Single and combined changes in a three-helix minibinder against McbR

The only histidine in the contacted surface lies on a helix of the target, with leucine and isoleucine side chains close by and charged residues around its edges. The target is McbR, a bacterial transcriptional regulator of the helix-turn-helix type, and the binder is an 89-residue minibinder with three helices. Structures and rankings alike are computed; nothing here has been tested by experiment.

Target sequence: MELEFSNLKPIRELIYEHIRKMIFSGELKEGERLVEKDLAEKLKVSRTPVREALRKLETEGLVVHLPRKGVVVKGFSKEDVIEIYSIRKSLEALAISFTVQNITEKEIEKLKNLNEKMKEVAKEEDTEKLFELLREFNKVLVESCRMPRLINLINTYREYLERFRVVTMSKKERRLSALKEHDEIIDAIIRRDANRAQSLVQEHLQGALEAFLANF

Starting binder sequence: SDELQQLIRVSAALLELFREARRERFRRLMRRAADDDDERRFLRARYNRIEKKIEKALRLLRRARRSGDDGSASSLVIFAVIILFFFLQ

A model of the two together, with the target as the first chain:
Amino acid sequence: MELEFSNLKPIRELIYEHIRKMIFSGELKEGERLVEKDLAEKLKVSRTPVREALRKLETEGLVVHLPRKGVVVKGFSKEDVIEIYSIRKSLEALAISFTVQNITEKEIEKLKNLNEKMKEVAKEEDTEKLFELLREFNKVLVESCRMPRLINLINTYREYLERFRVVTMSKKERRLSALKEHDEIIDAIIRRDANRAQSLVQEHLQGALEAFLANF
Amino acid sequence: SDELQQLIRVSAALLELFREARRERFRRLMRRAADDDDERRFLRARYNRIEKKIEKALRLLRRARRSGDDGSASSLVIFAVIILFFFLQ
């Protein structure tokens, strides 16, 4: 990675990216007010870069301007989440069919090693390591499809649901069932069985949706 | 330069804002998990580890502020951004 001053972002972009991450991760809850003046004072910047950051968030549909309330964090309805999972099921089923064709033996071994490490870490209380391993496992699984546009779409729709991943993965039963589902997916990939891999990925995503609905 | 010092200051302020929001969310998550000891341990461990990463990033930004406008300051800011980027993934 190139580490020079020319790669540093403008202040407005830094503000936008941090607020965006706080929205997606759930640190800023639905209905939370983002007051331009208060943010500018807290950040010790002029109001202009804050206003520009908030306008970009509004254009992306992450915040909304309400009369007399100003800018507030936009929520996700139950219906929005169901729709996003339906989209993910289709995209990720398509991706896994190409992963089955294109994945290398080294990548299969990586998936197996990651899942075994996750099982060990799940017995210990190193929950941040578990999230790191999950991110790497999912990255290998999806990127092995070798379809850059599809990979980008999947990553976009996964980001919308990031706030819920902490809650669903905090449930022990879901952590354990997800690891078993990973083993089944890996087995289908080893057998080069695209139809089974697609069904298992869709079942895995349905399980994630059901975990979300149980806690909604 | 003045631009680097502003970047360092704004980055530190954003980390403090993020830390404040994290504390509030952590309290909400713990209230929802009141009856589940495993879930509470999971949430607390994650909160504590990310808090340590935020503390490390803040230390790097303080060092960058003191180093002035040279390659050392740029490297420290980039390390702080990398730490932030890592846990926001």

The histidine is the target's His18. In the starting model, binder helix 1 lies along it and its neighbors Ile11, Leu14 and Ile15, then runs on toward Glu27. Helix 2 covers a second patch, formed by Thr127, Phe131, Val166 and Ser170 of the target, with charged residues at its rim. The starting binder is the first template. Each trial is compared with the current template, which is replaced only when a variant ranks above it.

1. The change is A13V, in the middle of helix 1. Ala13 is a small residue that packs against the target's Leu43. Evaluated computationally, A13V gives a binder predicted to bind more weakly than the template, so the starting design stays in place. Val13 still meets Leu43, but other contacts go: binder Leu17 leaves the target's Met22, the backbone of Arg46 loses its hydrogen bond to Thr127, and Lys53 loses its salt bridge with Glu128. The added bulk possibly disturbs a close fit.

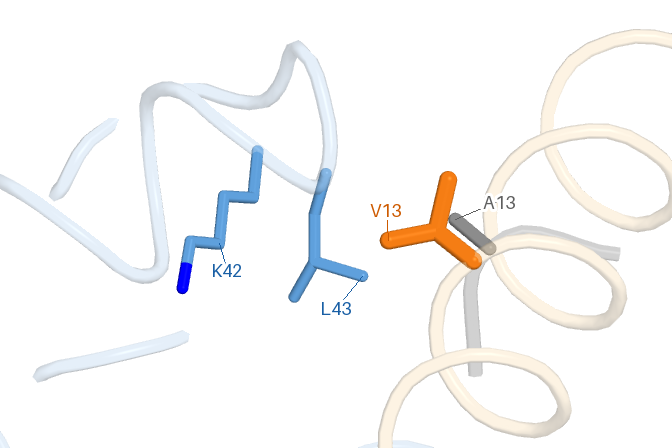
The A13V change, with the old side chain in gray, the new one in orange, and the target's Lys42 and Leu43 in blue. The close-ups each come from a single predicted structure, whose polar contacts are dashed; the description keeps to bonds found in a majority of the models.

2. The change is R22H, further along helix 1. Arg22 lies against the target's Glu27 without forming a salt bridge in the model. Benchmarked against the template, the R22H variant is predicted to rank higher for binding, and it becomes the new template. His22 keeps the packing on Glu27 and adds a hydrogen bond to it. Nearby, the binder's Arg25 now forms a salt bridge with the same glutamate, and Phe85 packs on Lys21. A likely reason is that histidine offers a polar partner to the acidic Glu27.

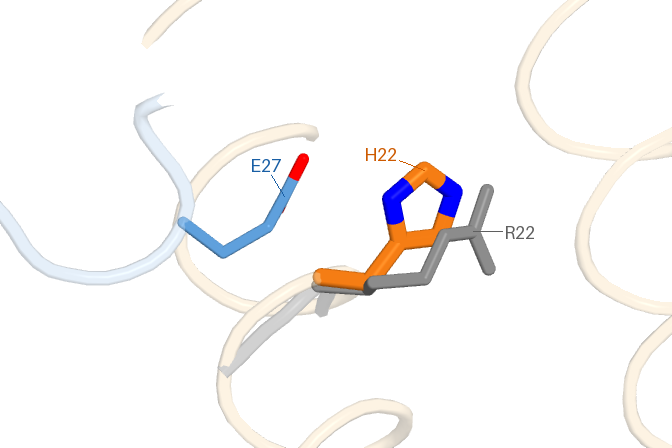
The R22H change beside the target's Glu27.

3. The change is F79I, on helix 3. Phe79 has no steady contact with the target. The binder with F79I is expected to bind the target about as avidly as the template, which is kept. Ile79 makes no steady contact either. The result fits a position lying outside the interface, where one hydrophobic residue can stand in for another.

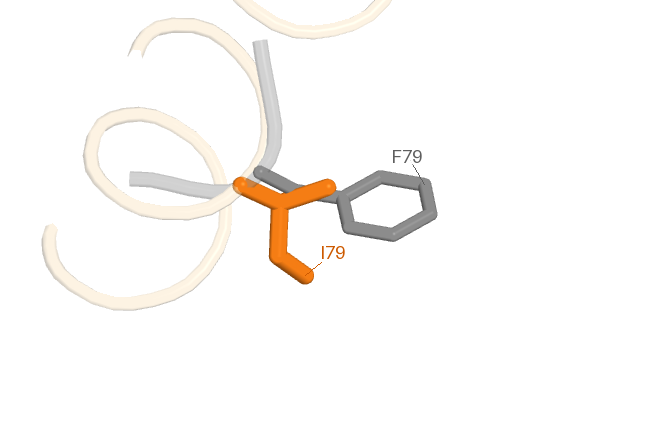
The F79I change, with no target residue close enough to be drawn.

4. Three changes come together: L14K on helix 1, and G71A and F85K on helix 3. Leu14 sits among the target's Leu14, Ile15, His18 and Leu43. Gly71 touches nothing steadily, while Phe85 packs on Glu17, His18 and Lys21. Evaluated computationally, the triple variant is predicted to bind far more weakly than the template, which remains R22H. The model does not settle on a reliable placement, so no new contacts can be read. Lysine at position 14 would bring a charge to a largely hydrophobic patch, a plausible cause, though the trial cannot separate the three changes.

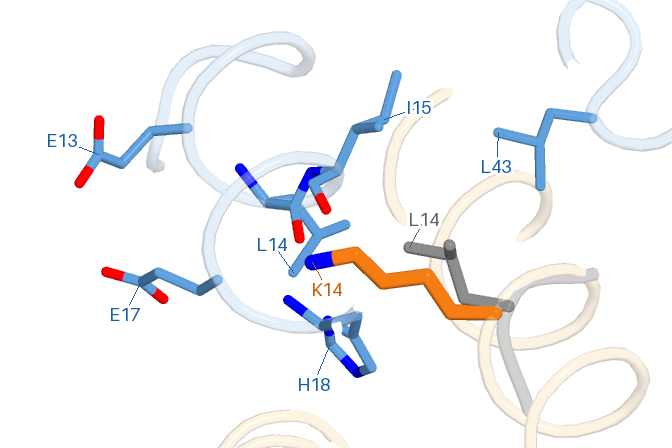
The L14K change laid onto the earlier design's pose, with the target's Glu13, Leu14, Ile15, Glu17, His18 and Leu43.

5. The changes are D38K and R46Y on helix 2, and V81T on helix 3. Asp38 packs on the target's Lys172 and forms a salt bridge with Arg175. Arg46 packs on Val166, and Val81 only grazes Leu14. Benchmarked against the template, this variant is predicted to rank far lower for binding and is set aside. Tyr46 packs on Phe131 and Val166, and its backbone hydrogen-bonds to Thr127, yet Lys38 now sits near Lys172 and Thr81 has no steady contact. His22 also loses its hydrogen bond to Glu27. Repulsion between the two lysines may contribute, but the changes are not tested apart.

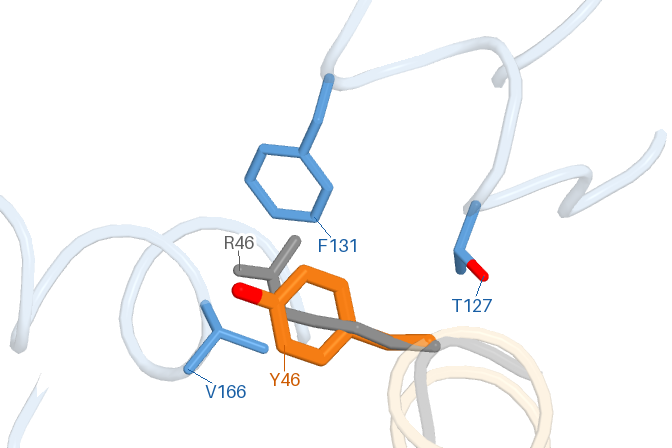
The R46Y change near the target's Thr127, Phe131 and Val166.

6. The changes are S11L and L29D on helix 1, and G71N on helix 3. Ser11 makes slight contact with the target's Leu14, Leu29 makes slight contact with Val166 and Val167, and Gly71 makes none that lasts. The binder with S11L, L29D and G71N is expected to bind the target far less avidly than the template, which does not change. Leu11 packs on the target's Leu14, whereas Asp29 keeps only a faint contact with Val166. Binder Val10 loses its own packing on Leu14, and Asp38 loses Lys172. An acidic side chain facing valines is a poor chemical match and may be part of the cause, though the blame cannot be assigned.

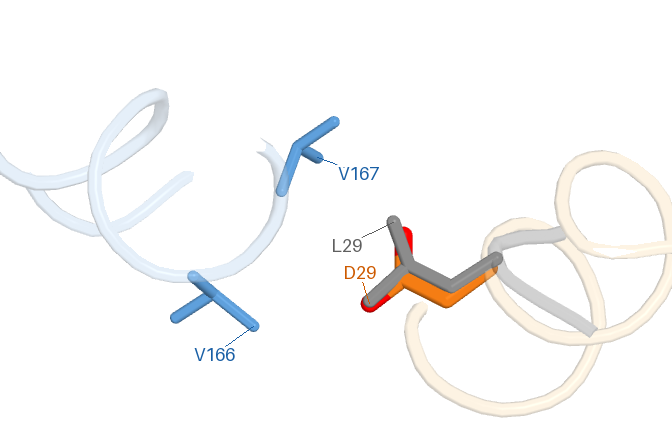
The L29D change near the target's Val166 and Val167.

7. The changes are E39A and R49E on helix 2, and L84D on helix 3. Glu39 hydrogen-bonds to the target's Ser170 and pairs with Lys171. Arg49 forms salt bridges with Asp126 and Glu128, and Leu84 packs on His18. Evaluated computationally, the combination is predicted to bind about as strongly as the template, which is retained. Ala39 keeps only packing on Ser170, and Asp84 reaches nothing steadily. Glu49 lies near two acids of like charge but hydrogen-bonds to Thr127 and to the backbone of Thr127 and Glu128. These polar contacts may offset the lost ones, so the tie does not show that each change is neutral by itself.

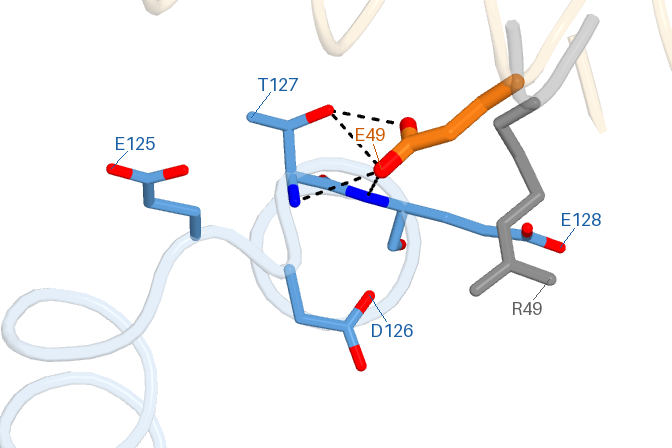
The R49E change near the target's Glu125, Asp126, Thr127 and Glu128.

8. All three changes fall on helix 1: Q6L, F18M and R25N. Gln6 packs on the target's Ile11, and Phe18 packs on Met22 and Glu27. Arg25 forms a salt bridge with Glu27 and hydrogen-bonds to the backbone of Ser25 and Arg163. Benchmarked against the template, the variant is predicted to rank far lower for binding, and the template stands. The modelled placement is too uncertain for new contacts to be described. Asparagine is shorter than arginine and uncharged, so the lost pairing with Glu27 may matter, but the other two changes could share the effect.

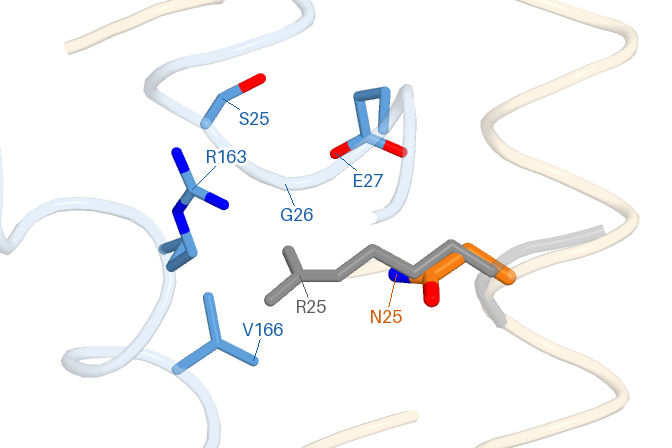
The R25N change laid onto the earlier design's pose, with the target's Ser25, Gly26, Glu27, Arg163 and Val166.

9. The change is R25Y, alone. In the template, Arg25 packs on the target's Gly26 and Glu27, pairs with the charge of Glu27, and hydrogen-bonds to the backbone of Ser25 and Arg163. The binder with R25Y is expected to bind the target less avidly than the template, so Arg25 is kept. Tyr25 still packs on Gly26 and Glu27 and still bonds to the backbone of Arg163, but the link to Ser25 and the salt bridge are gone. Tyrosine has no positive charge to offer Glu27, which probably explains at least part of the loss.

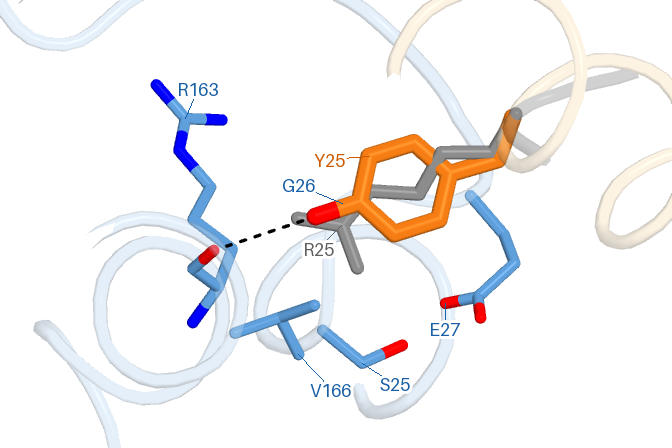
The R25Y change near the target's Ser25, Gly26, Glu27, Arg163 and Val166.

10. The changes are D70R in a loop, and S74Y and F87Y on helix 3. None of the three original residues has a steady contact with the target. Evaluated computationally, the variant is predicted to bind far more weakly than the template, which is left as it was. Tyr74 gains packing on the target's Glu4 and Leu8, while Arg70 and Tyr87 gain nothing steady. Elsewhere, binder Gln89 packs on Arg135 and Glu39 loses its packing on Lys171. These contacts do not account for so large a drop.

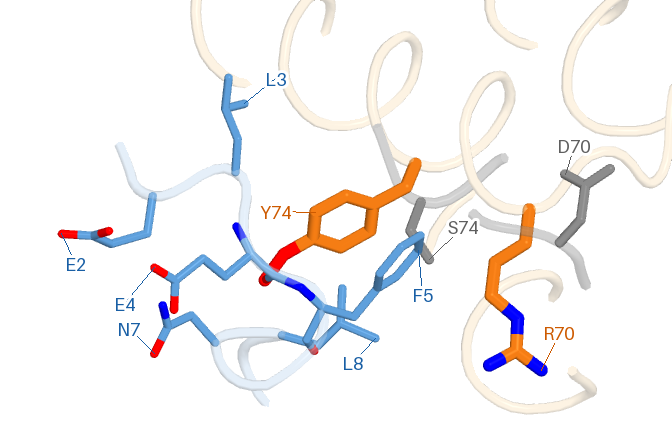
The S74Y and D70R changes near the target's Glu2, Leu3, Glu4, Phe5, Asn7 and Leu8.

11. The change is R28K, toward the end of helix 1. Arg28 packs on the target's Lys29 despite their like charges. Benchmarked against the template, the R28K variant is predicted to rank lower for binding, and Arg28 stays. Lys28 remains close to Lys29 but no longer packs on it, and binder Leu14 loses its contact with Ile15. The likely reason is that lysine keeps the unfavorable charge while giving up the broader packing surface of arginine.

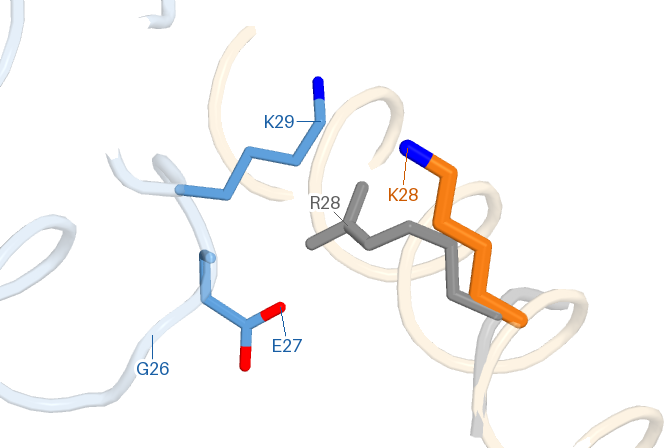
The R28K change near the target's Gly26, Glu27 and Lys29.

12. The changes are Q6V on helix 1, and D38E and R49Q on helix 2. Gln6 packs on the target's Ile11. Asp38 packs on Lys172 and pairs with Arg175, and Arg49 pairs with Asp126 and Glu128. The binder with Q6V, D38E and R49Q is expected to bind the target less avidly than the template, which carries on unchanged. Val6 keeps Ile11, and Glu38 keeps both of its partners but comes near Glu125. Gln49 still packs on Glu128 without either salt bridge. The new closeness of two acids, Glu38 and Glu125, may count against the variant, although no single change can be held responsible.

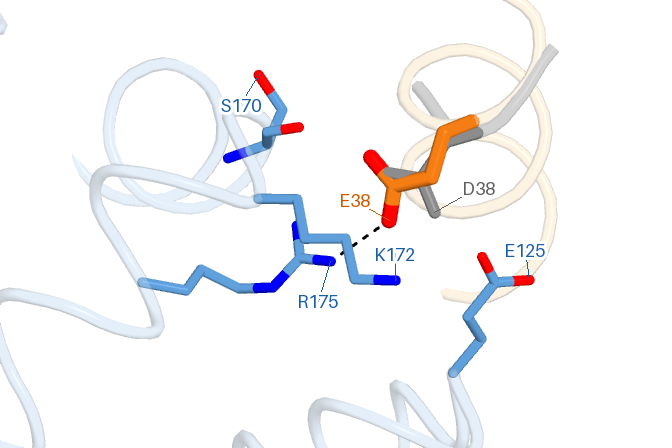
The D38E change near the target's Glu125, Ser170, Lys172 and Arg175.

13. The changes are L7F on helix 1, and R41H and L43Y on helix 2. Leu7 lightly touches the target's Leu8, Lys9, Ile11 and Leu14. Arg41 has no steady contact, and Leu43 packs on Ser170. Evaluated computationally, the triple variant is predicted to bind more strongly than the template and replaces it, so all three changes are carried forward with R22H. Phe7 packs firmly on Leu8 and Leu14. His41 packs on Glu125 and hydrogen-bonds to its backbone, while Tyr43 packs on Val166 and Ser170 and hydrogen-bonds to Ser170. Larger aromatic surfaces with some polar character appear to suit these places, but the gain belongs to the set.

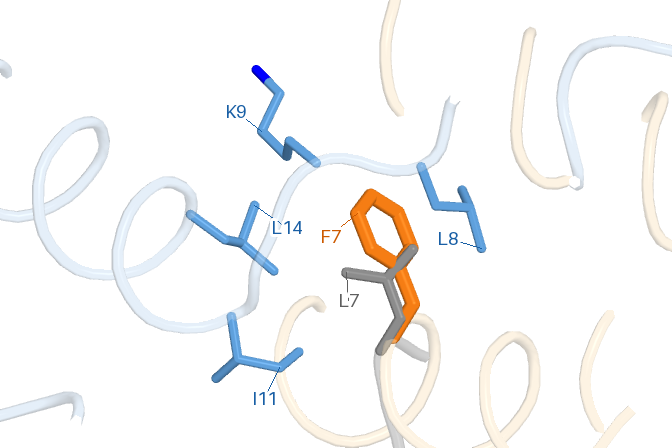
The L7F change near the target's Leu8, Lys9, Ile11 and Leu14.

14. The changes are L4F, R9Y and R32W, all on helix 1. Leu4 packs on the target's Leu8. Arg9 hydrogen-bonds to the backbone of Lys44, and Arg32 packs on Val167 and hydrogen-bonds to the backbone of Asn215. Benchmarked against the new template, the variant is predicted to rank lower for binding and is not adopted. Phe4 packs on Phe5 instead of Leu8, Tyr9 packs on Leu43 and Lys44, and Trp32 packs on Asn215. Both arginine hydrogen bonds disappear, which may outweigh the added aromatic packing, though the separate contributions are unknown.

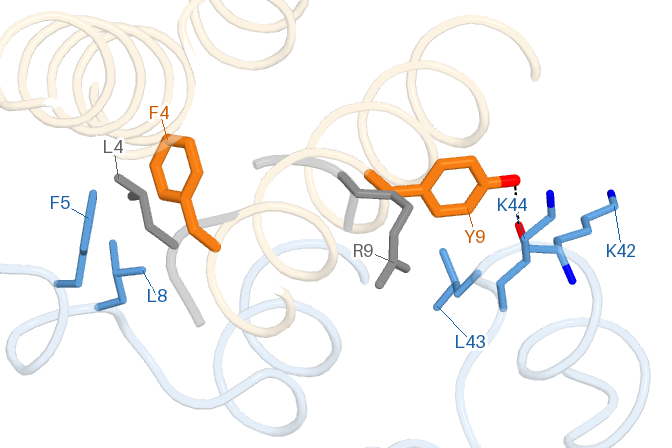
The R9Y and L4F changes near the target's Phe5, Leu8, Lys42, Leu43 and Lys44.

15. The changes are L14F on helix 1, R49Q on helix 2 and F86L on helix 3. Leu14 packs on the target's Leu14, Ile15, His18 and Leu43. Arg49 now pairs with Asp126 and Glu132, and Phe86 just brushes Arg135. The binder with L14F, R49Q and F86L is expected to bind the target far less avidly than the template, which is retained. Phe14 gives up the target's Leu14 and meets Ile19. Gln49 replaces its salt bridges with hydrogen bonds to Asp126 and the backbone of Glu128, and Leu86 behaves much as Phe86 did. The larger ring at position 14 may fit poorly, but here it is not tested alone.

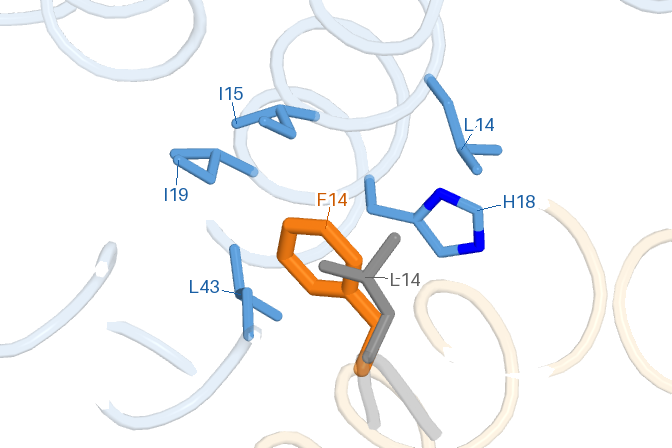
The L14F change near the target's Leu14, Ile15, His18, Ile19 and Leu43.

16. The changes are L14F and R32Q on helix 1, and Q89S in the loop at the end of the chain. Leu14 has the same four partners as before, and Arg32 packs on the target's Val167 and hydrogen-bonds to the backbone of Asn215. Gln89 has only faint contacts with Lys21, Arg135 and Glu162. Evaluated computationally, this variant is predicted to bind far more weakly than the template, so nothing is carried forward. Phe14 again exchanges the target's Leu14 for Ile19, Gln32 finds no steady partner, and Ser89 loses its touch on Arg135. Glutamine is shorter than arginine and uncharged, which may explain the lost contacts at position 32, but not how much each change costs.

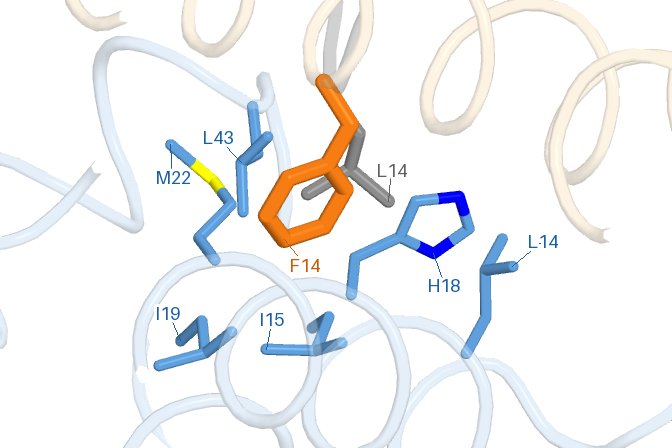
The L14F change near the target's Leu14, Ile15, His18, Ile19, Met22 and Leu43.

17. The change is L14F, alone. Leu14 packs on the target's Leu14, Ile15, His18 and Leu43. Benchmarked against the template, the L14F variant is predicted to rank far lower for binding, and Leu14 stays. Phe14 keeps Ile15, His18 and Leu43, gains Ile19 and loses the target's Leu14. Binder Arg32 also loses its packing on Val167, and Leu88 its packing on Lys21. Since no other change is present, the drop follows from this one; the extra size of phenylalanine is the probable cause.

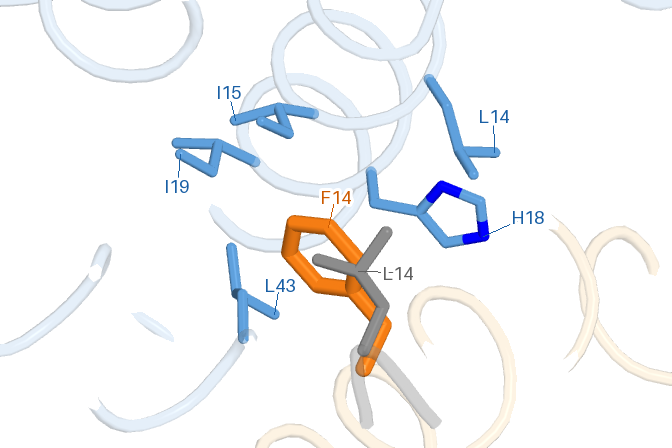
The L14F change, tested alone, near the target's Leu14, Ile15, His18, Ile19 and Leu43.

The overall best design is the variant from trial 13, which is the starting binder with L7F, R22H, R41H and L43Y. It is predicted to bind more strongly than the starting design, and its interface is modelled with confidence.

Final binder sequence: SDELQQFIRVSAALLELFREAHRERFRRLMRRAADDDDERHFYRARYNRIEKKIEKALRLLRRARRSGDDGSASSLVIFAVIILFFFLQ

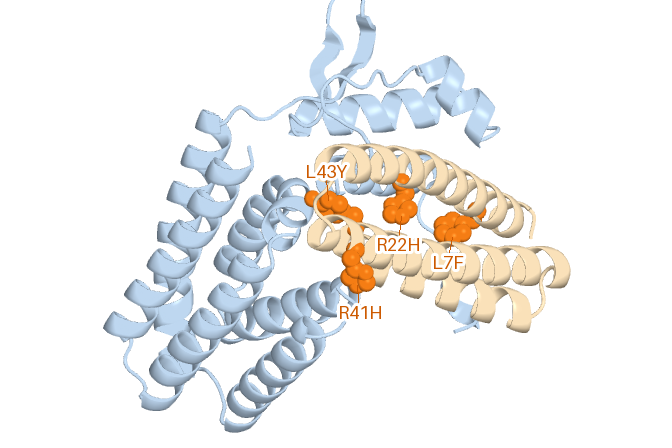
The whole final complex, with the target in pale blue, the binder in pale orange, and the side chains that differ from the start as orange spheres.

What this target wants, as far as the predictions go, is a closely fitted helix 1. Position 14 carries much of the interface and favors leucine: phenylalanine alone costs a great deal, and lysine fares badly in a combination. Position 13 favors small alanine over valine. Around the target's Glu27, the predictions favor histidine at position 22 and arginine at position 25, where tyrosine alone is worse and asparagine appears in a failed set. Arginine is also preferred to lysine at position 28, even beside the target's Lys29.

Other lessons are less certain because the changes came together. Phenylalanine at position 7, histidine at 41 and tyrosine at 43 are favored as a group. An acid at position 38 suits the target's Lys172 and Arg175, with aspartate the safer choice, and arginines at 9 and 32 seem worth keeping for their hydrogen bonds to the target's backbone. Position 49 remains open, since glutamate there appears in a tie and glutamine only in weaker sets. The predictions advise against extra bulk at positions 13 and 14, and against placing lysine near the target's lysines or an acid against its valines. A new contact alone is no guarantee of a better design, as the tyrosine at position 74 shows.